# Tuning a nanobody against a Dabb family protein

The target is a Dabb family protein from Thiotrichales: MFKHCVFVKFNPSVSETERQKIYSQLEALREQLSGWLGFVAGANITTEVGMDKGYNGGFIIDFADEAALQAYQDNATHKQIAAQLVAAAQGGVEGIMVFDMHLA

The starting nanobody is: DVQLVESGGGLVQPGGSLRLSCAASESIADIWLLAWYRQGPGEQRELVAVILDDGFTVYADSVKGRFTISRDNAKNMVYLLMSNLRPEDTAVYYCNRGDGSPWGQGTQVTVSS

The two are predicted to dock like this:
């Protein structure tokens, strides 16, 4: 099982409503893909001062295997949603951290 | 790897137009994402526009309706057509593929009366 973790430094001008639109578009991809096991998204609510590093939101997708993760990454609709995320992030891709974790 | 060189900047009046060019040293046909960024004095570099290999585009809210990004894979060029320019558009503009590639020198755009 893989956890695809994506954390974002959203621009201050990007509202919570705009963030939710991006998350909803990502979750809707579940209908096009196999091996999609779970999706969570939300704001960074940490009270640990200085530990957020500016990352104020993000999402986690659980995939059954590497093939499912690869199919998600290659999906044309996902690529368009990723471009919207890049546009919403401070510094574009510099404001996005991707952490893929393999769970035995 | 692929080097991207920006040009076309200059001094322009408010309300004016300018087209920036980004010349690639190699084919851009297989480059998934190409983008324009800008950095104003004392500011962080910010995204302006994105274009994907299939032609899909995304714009920062501050430039929607005024700027147009395009790519010409046959000429290995990326363009930014800027219209209705405002003083706040004054910045050094950079073209990049957003994958950690080195930044070029950029091209200065100054919007001033």
């Amino acid at each position: 099982m893989f956890k695809h973790c994506v954390f974002v430094k959203f621009n201050p001008s990007v509202s919570e409503t705009e963030r939710q639109k991006i998350y909803s578009q990502l979750e809707a991809l579940r209908e096009q893909l196999s091996g999609w096991l779970g999706f969570v998204a939300g704001a960074n609510i940490t009270t640990e001062v200085g530990m957020d590093k500016g990352y104020n939101g993000g999402f986690i997708i659980d995939f059954a295997d590497e093939a499912a993760l690869q199919a998600y990454q290659d999906n044309a609709t996902h690529k368009q949603i990723a471009a919207q995320l890049v546009a919403a992030a401070q510094g574009g891709v510099e404001g996005i951290m991707v952490f893929d974790m393999h769970l035995a | 790897d692929v080097q991207l060189v920006e040009s076309g900047g200059g001094l322009v009046q408010p309300g004016g137009s300018l087209r920036l060019s980004c010349a690639a040293s190699e084919s851009i046909a297989d480059i998934w994402l190409l983008a324009w960024y800008r950095q104003g004095p004392g500011e962080q570099r910010e995204l302006v526009a994105v274009i994907l290999d299939d032609g899909f585009t995304v714009y920062a809210d501050s430039v929607k309706g005024r700027f147009t990004i395009s790519r010409d894979n046959a000429k290995n060029m990326v363009y930014l057509l800027m219209s209705n320019l405002r003083p706040e558009d004054t910045a050094v503009y950079y073209c990049n593929r957003g994958d950690g590639s080195p930044w070029g020198q950029g091209t200065q755009v100054t919007v001033s009366s």

Numbering is sequential along each chain, with no antibody scheme. All structures and binding outcomes here are computer predictions, not measurements.

The nanobody sits against a target helix. Its CDR1 residue Trp32, framework residue Leu47 and CDR2 residues Leu52, Phe56 and Val58 cover the target from Lys79 to Ala87. Binder Asp61 lies near the like-charged target Glu18. Each round swaps binder residues in the current lead, the best design so far.

## Round 1

Q: Leu33 and CDR3's Gly100 have no steady target contact. Does L33Y+G100L strengthen or weaken the complex?

A: It weakens the predicted complex greatly, leaving no reliable pose. Both swaps add bulk, but either could be responsible.

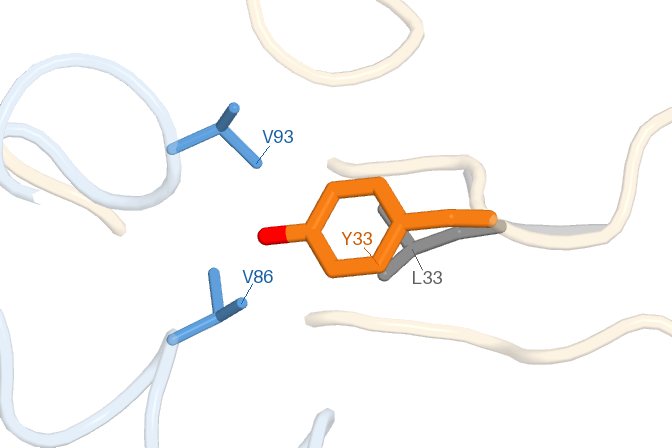
L33Y near target Val86 and Val93, with the old side chain gray, the new one orange and target residues blue. Here and below, any dashes link polar atoms that lie close in one sampled model; a bond that most other predictions lack is treated as absent in the text.

## Round 2

Q: Phe56 rests on target Gln80 and Ala83, and Val58 on Ala83, Gln84 and Ala87. Is F56S+V58S likely to strengthen binding?

A: No, it probably weakens it severely. The model finds no convincing placement, plausibly because small, polar serines cannot replace the nonpolar cover over those alanines.

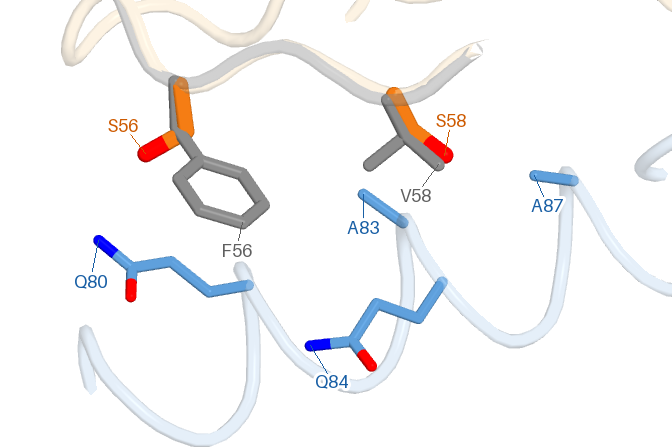
F56S+V58S overlaid on the earlier pose, with target Gln80, Ala83, Gln84 and Ala87.

## Round 3

Q: Gly100 makes no lasting target contact. How does G100L alone bind compared with the current lead?

A: Far more weakly, in prediction, and without a dependable pose. Contacts don't explain this; the loop may need glycine's flexibility or small size.

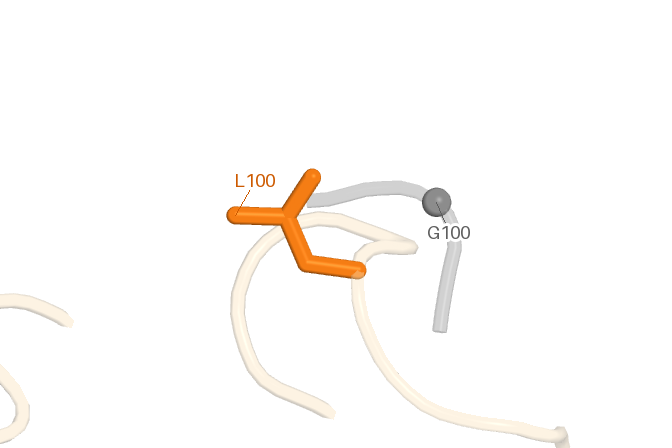
G100L overlaid on the earlier pose, with no target residue close enough to draw.

## Round 4

Q: CDR2's Val50 only grazes target Ala83 and Val86. Is V50E at least as good as the current lead?

A: Yes, it roughly matches it in predicted binding, but is not adopted. Glu50 packs against both residues, Leu33 reaches target Ala83, and binder Tyr37 meets target Gly92 and hydrogen-bonds to Val93's backbone. Val58 loses target Ala87, and Asp61 leaves target Glu18. Gains and costs apparently cancel.

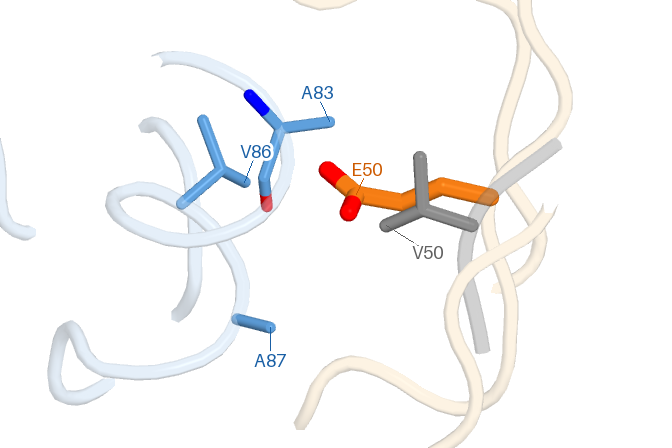
V50E beside target Ala83, Val86 and Ala87.

## Round 5

Q: Val58 lies against target Ala83, Gln84 and Ala87. Does V58E strengthen or weaken the complex?

A: It weakens it, the model predicts, and the pose becomes uncertain. This patch probably offers a carboxylate little compensation for shedding water.

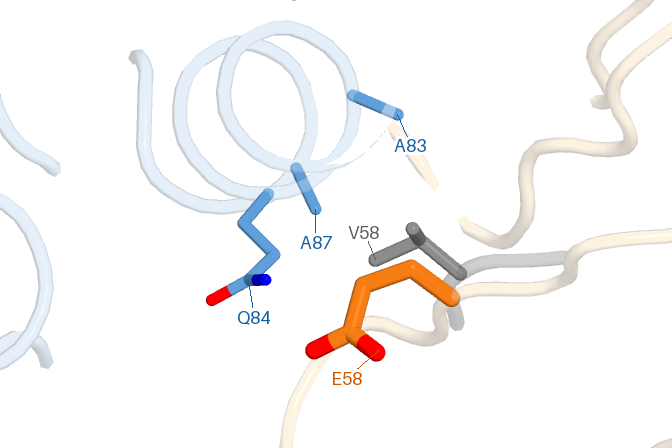
V58E beside target Ala83, Gln84 and Ala87.

## Round 6

Q: Phe56 and Val58 together cover target Gln80, Ala83, Gln84 and Ala87. Is F56Y+V58I likely to strengthen binding?

A: No, it probably weakens it. No trustworthy pose emerges. Each swap adds just one heavy atom, suggesting a close fit at one or both sites.

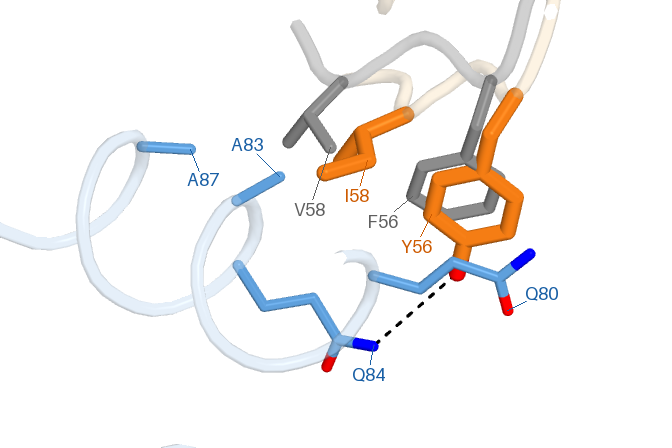
F56Y+V58I with target Gln80, Ala83, Gln84 and Ala87.

## Round 7

Q: Leu52 contacts target Lys79, Gln80 and Ala83, while CDR3's Asp99 brushes Val93. How does L52Y+D99N compare with the current lead?

A: It is predicted to bind more weakly, with its position unresolved. The ring may crowd the helix, or the lost charge may matter.

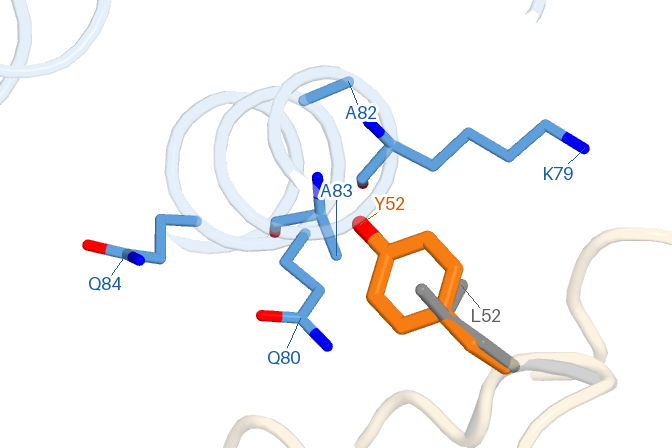
L52Y overlaid on the earlier pose, with target Lys79, Gln80, Ala82, Ala83 and Gln84.

## Round 8

Q: Leu33 has no consistent target partner, while Leu52 touches target Lys79, Gln80 and Ala83. Does L33Y+L52V at least equal the current lead?

A: Yes, it surpasses it in predicted binding and becomes the current lead. Tyr33 packs on target Val86 and Val93, while Val52 keeps only Lys79. Binder Tyr37 and Leu47 reach target Gly92, and Tyr37 hydrogen-bonds to Val93's backbone. Growing one side chain while trimming another may seat the nanobody better, though neither swap is isolated.

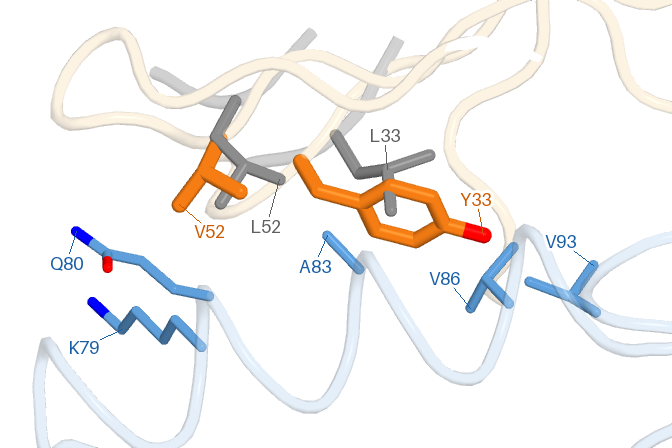
L33Y+L52V with target Lys79, Gln80, Ala83, Val86 and Val93.

## Round 9

Q: Tyr33 covers target Val86 and Val93, and Phe56 now leans on Gln80 and Gln84. Does Y33F+F56I strengthen or weaken the complex?

A: It sharply weakens the modelled complex, which has no clear pose. Losing the hydroxyl, the flat ring at 56, or both could be the cause.

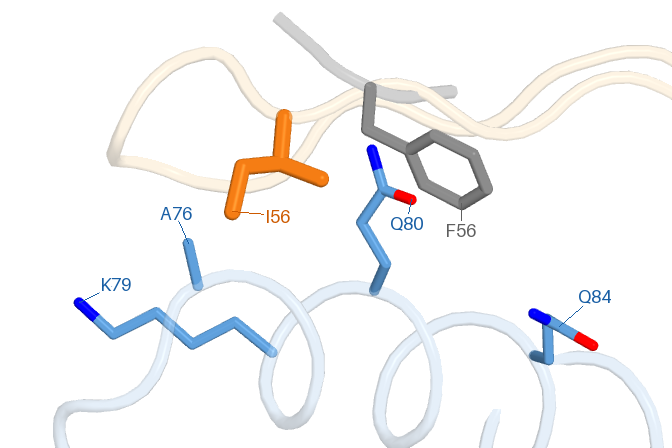
F56I with target Ala76, Lys79, Gln80 and Gln84.

## Round 10

Q: CDR2's Asp54 hydrogen-bonds to target Gln80. Is D54E likely to strengthen binding?

A: No, it probably weakens it greatly, and no firm placement results. The charge is unchanged, so the extra methylene may misplace the carboxylate or disturb the loop.

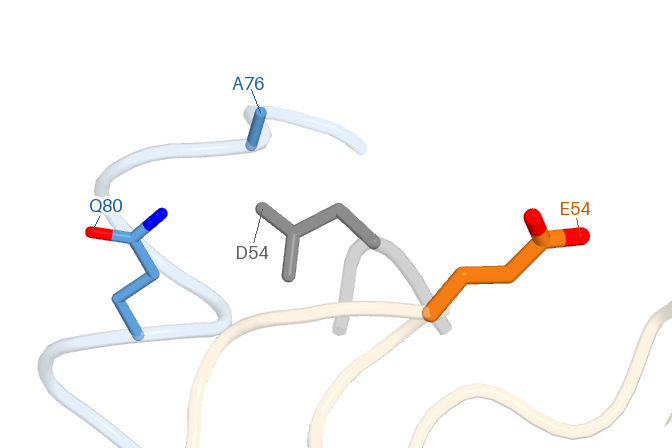
D54E overlaid on the earlier pose, with target Ala76 and Gln80.

## Round 11

Q: Val50 now packs against target Ala83. How does V50E bind compared with the current lead?

A: More tightly, by prediction, so it is carried forward. Glu50 spans target Ala83 and Val86, and Tyr33 shifts from Val86 to Ala83. Leu47 loses target Gly92, and Val58 loses Gln84. With no salt bridge apparent, glutamate's longer reach may be what helps. This swap was neutral in round 4, so its value seems to depend on its neighbours.

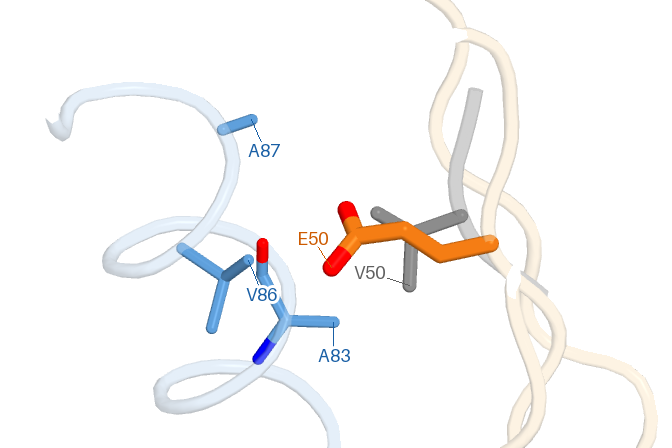
V50E with target Ala83, Val86 and Ala87.

## Round 12

Q: Trp32 rests on target Lys79, and Phe56 on Gln80, Ala83 and Gln84. Does W32D+F56Q hold up against the current lead?

A: No, its predicted binding falls far short, with no credible pose. Aspartate could in principle pair with lysine, but removing two aromatic surfaces likely costs more.

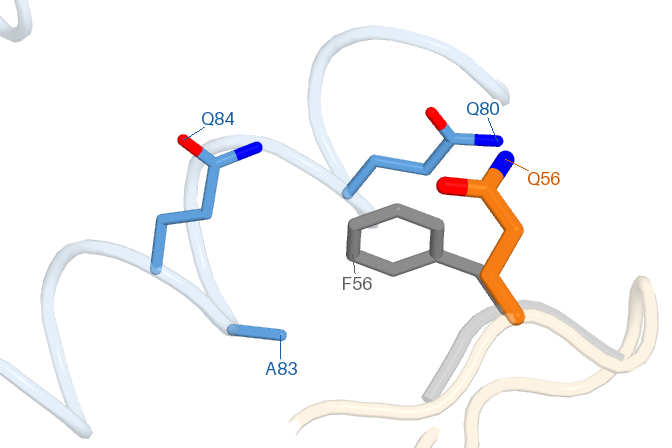
F56Q overlaid on the earlier pose, with target Gln80, Ala83 and Gln84.

## Round 13

Q: Tyr33 touches target Ala83, and Asp54 hydrogen-bonds to Gln80. Does Y33F+D54G strengthen or weaken the complex?

A: It weakens it heavily in the model, leaving the pose in doubt. Glycine cannot make that side-chain bond, but Y33F may share the blame.

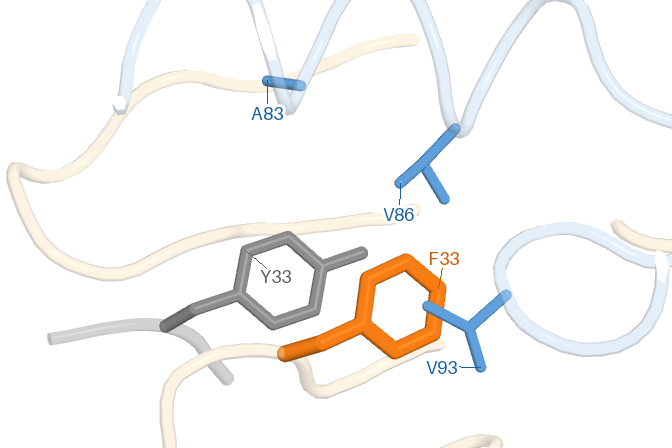
Y33F with target Ala83, Val86 and Val93.

## Round 14

Q: Trp32 lies against target Lys79. Is W32F likely to strengthen binding?

A: No, it probably weakens it drastically. The model cannot place this variant reliably, suggesting that tryptophan's broad indole supplies something a smaller ring cannot.

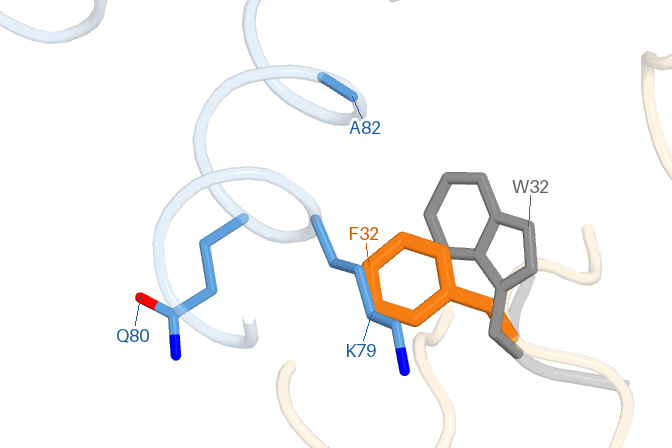
W32F overlaid on the earlier pose, with target Lys79, Gln80 and Ala82.

## Round 15

Q: Tyr33 sits on target Ala83. How does Y33F alone compare with the current lead?

A: It is predicted to bind more weakly, although Phe33 touches target Ala83, Val86 and Val93. Wider contact need not mean better binding. The hydroxyl seems to matter, though no hydrogen bond to the target explains why.

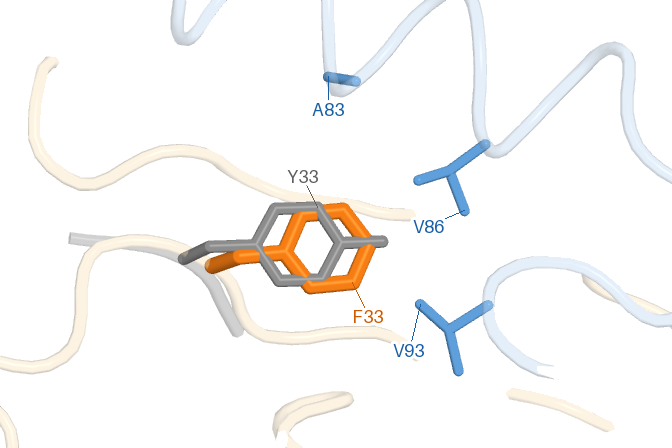
Y33F alone, beside target Ala83, Val86 and Val93.

## Round 16

Q: CDR3's Gly98 just skims target Val93. Does G98A at least match the current lead?

A: Yes, it exceeds it in predicted binding and becomes the current lead. Ala98 still only skims Val93, so contacts offer no explanation. The methyl may steady the loop.

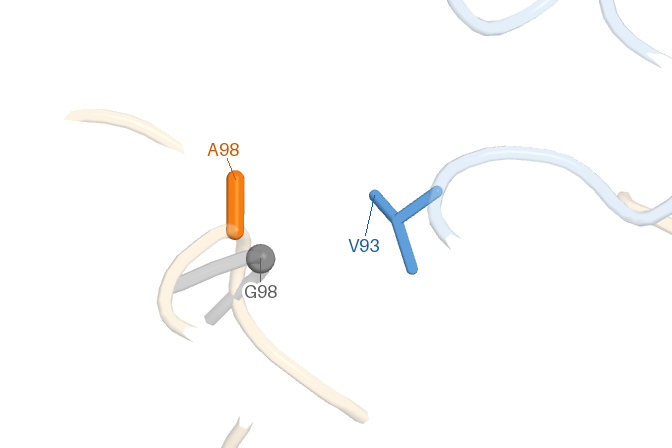
G98A beside target Val93.

## Round 17

Q: Trp32 now contacts target Lys79 and Ala82, and Tyr33 contacts Ala83 and Val86. Does W32Y+Y33W strengthen or weaken the complex?

A: It weakens the predicted complex greatly, and no dependable pose remains. Both sites stay aromatic, so ring size and shape probably matter at one or both.

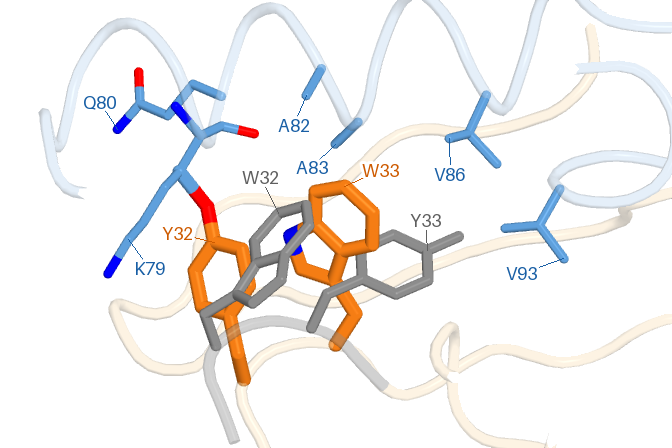
W32Y+Y33W with target Lys79, Gln80, Ala82, Ala83, Val86 and Val93.

## What this target wants

The best design carries L33Y+V50E+L52V+G98A and is predicted to bind far better than the start, with a confidently modelled interface: DVQLVESGGGLVQPGGSLRLSCAASESIADIWYLAWYRQGPGEQRELVAEIVDDGFTVYADSVKGRFTISRDNAKNMVYLLMSNLRPEDTAVYYCNRADGSPWGQGTQVTVSS

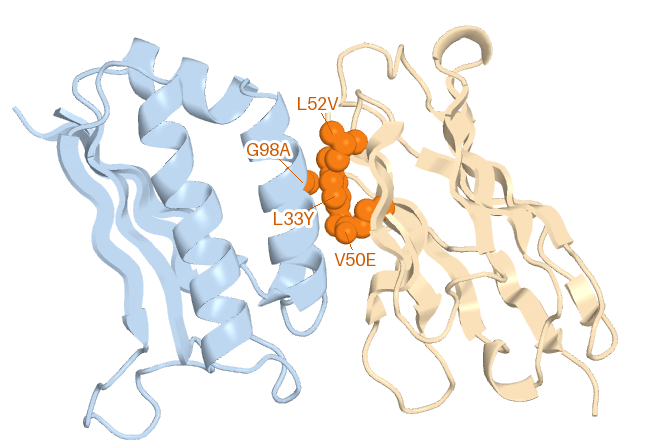
The final complex, with the target pale blue, the binder pale orange and side chains that differ from the start as orange spheres.

The predictions favor close packing along the target helix. The binder places tryptophan at 32 over Lys79 and Ala82, tyrosine at 33 and glutamate at 50 over Ala83 and Val86, and phenylalanine at 56 over Gln80, Ala83 and Gln84. Compact valines at 52 and 58 meet target Lys79 and Ala83 respectively, while Leu47 covers Val86 and Ala87.

Polar contacts flank this core. Binder Asp54 hydrogen-bonds to target Gln80. Three other binder residues, never swapped, also make them: Asp53 forms a salt bridge with target Lys79, Tyr37 hydrogen-bonds to Val93's backbone, and Trp103 hydrogen-bonds to Glu94.

In CDR3, the predictions favor alanine at 98 and glycine over leucine at 100. They argue against shrinking Trp32, removing Tyr33's hydroxyl, lengthening Asp54 or putting a negative charge at 58. Every variant replacing Phe56 also fared worse, though always alongside another swap.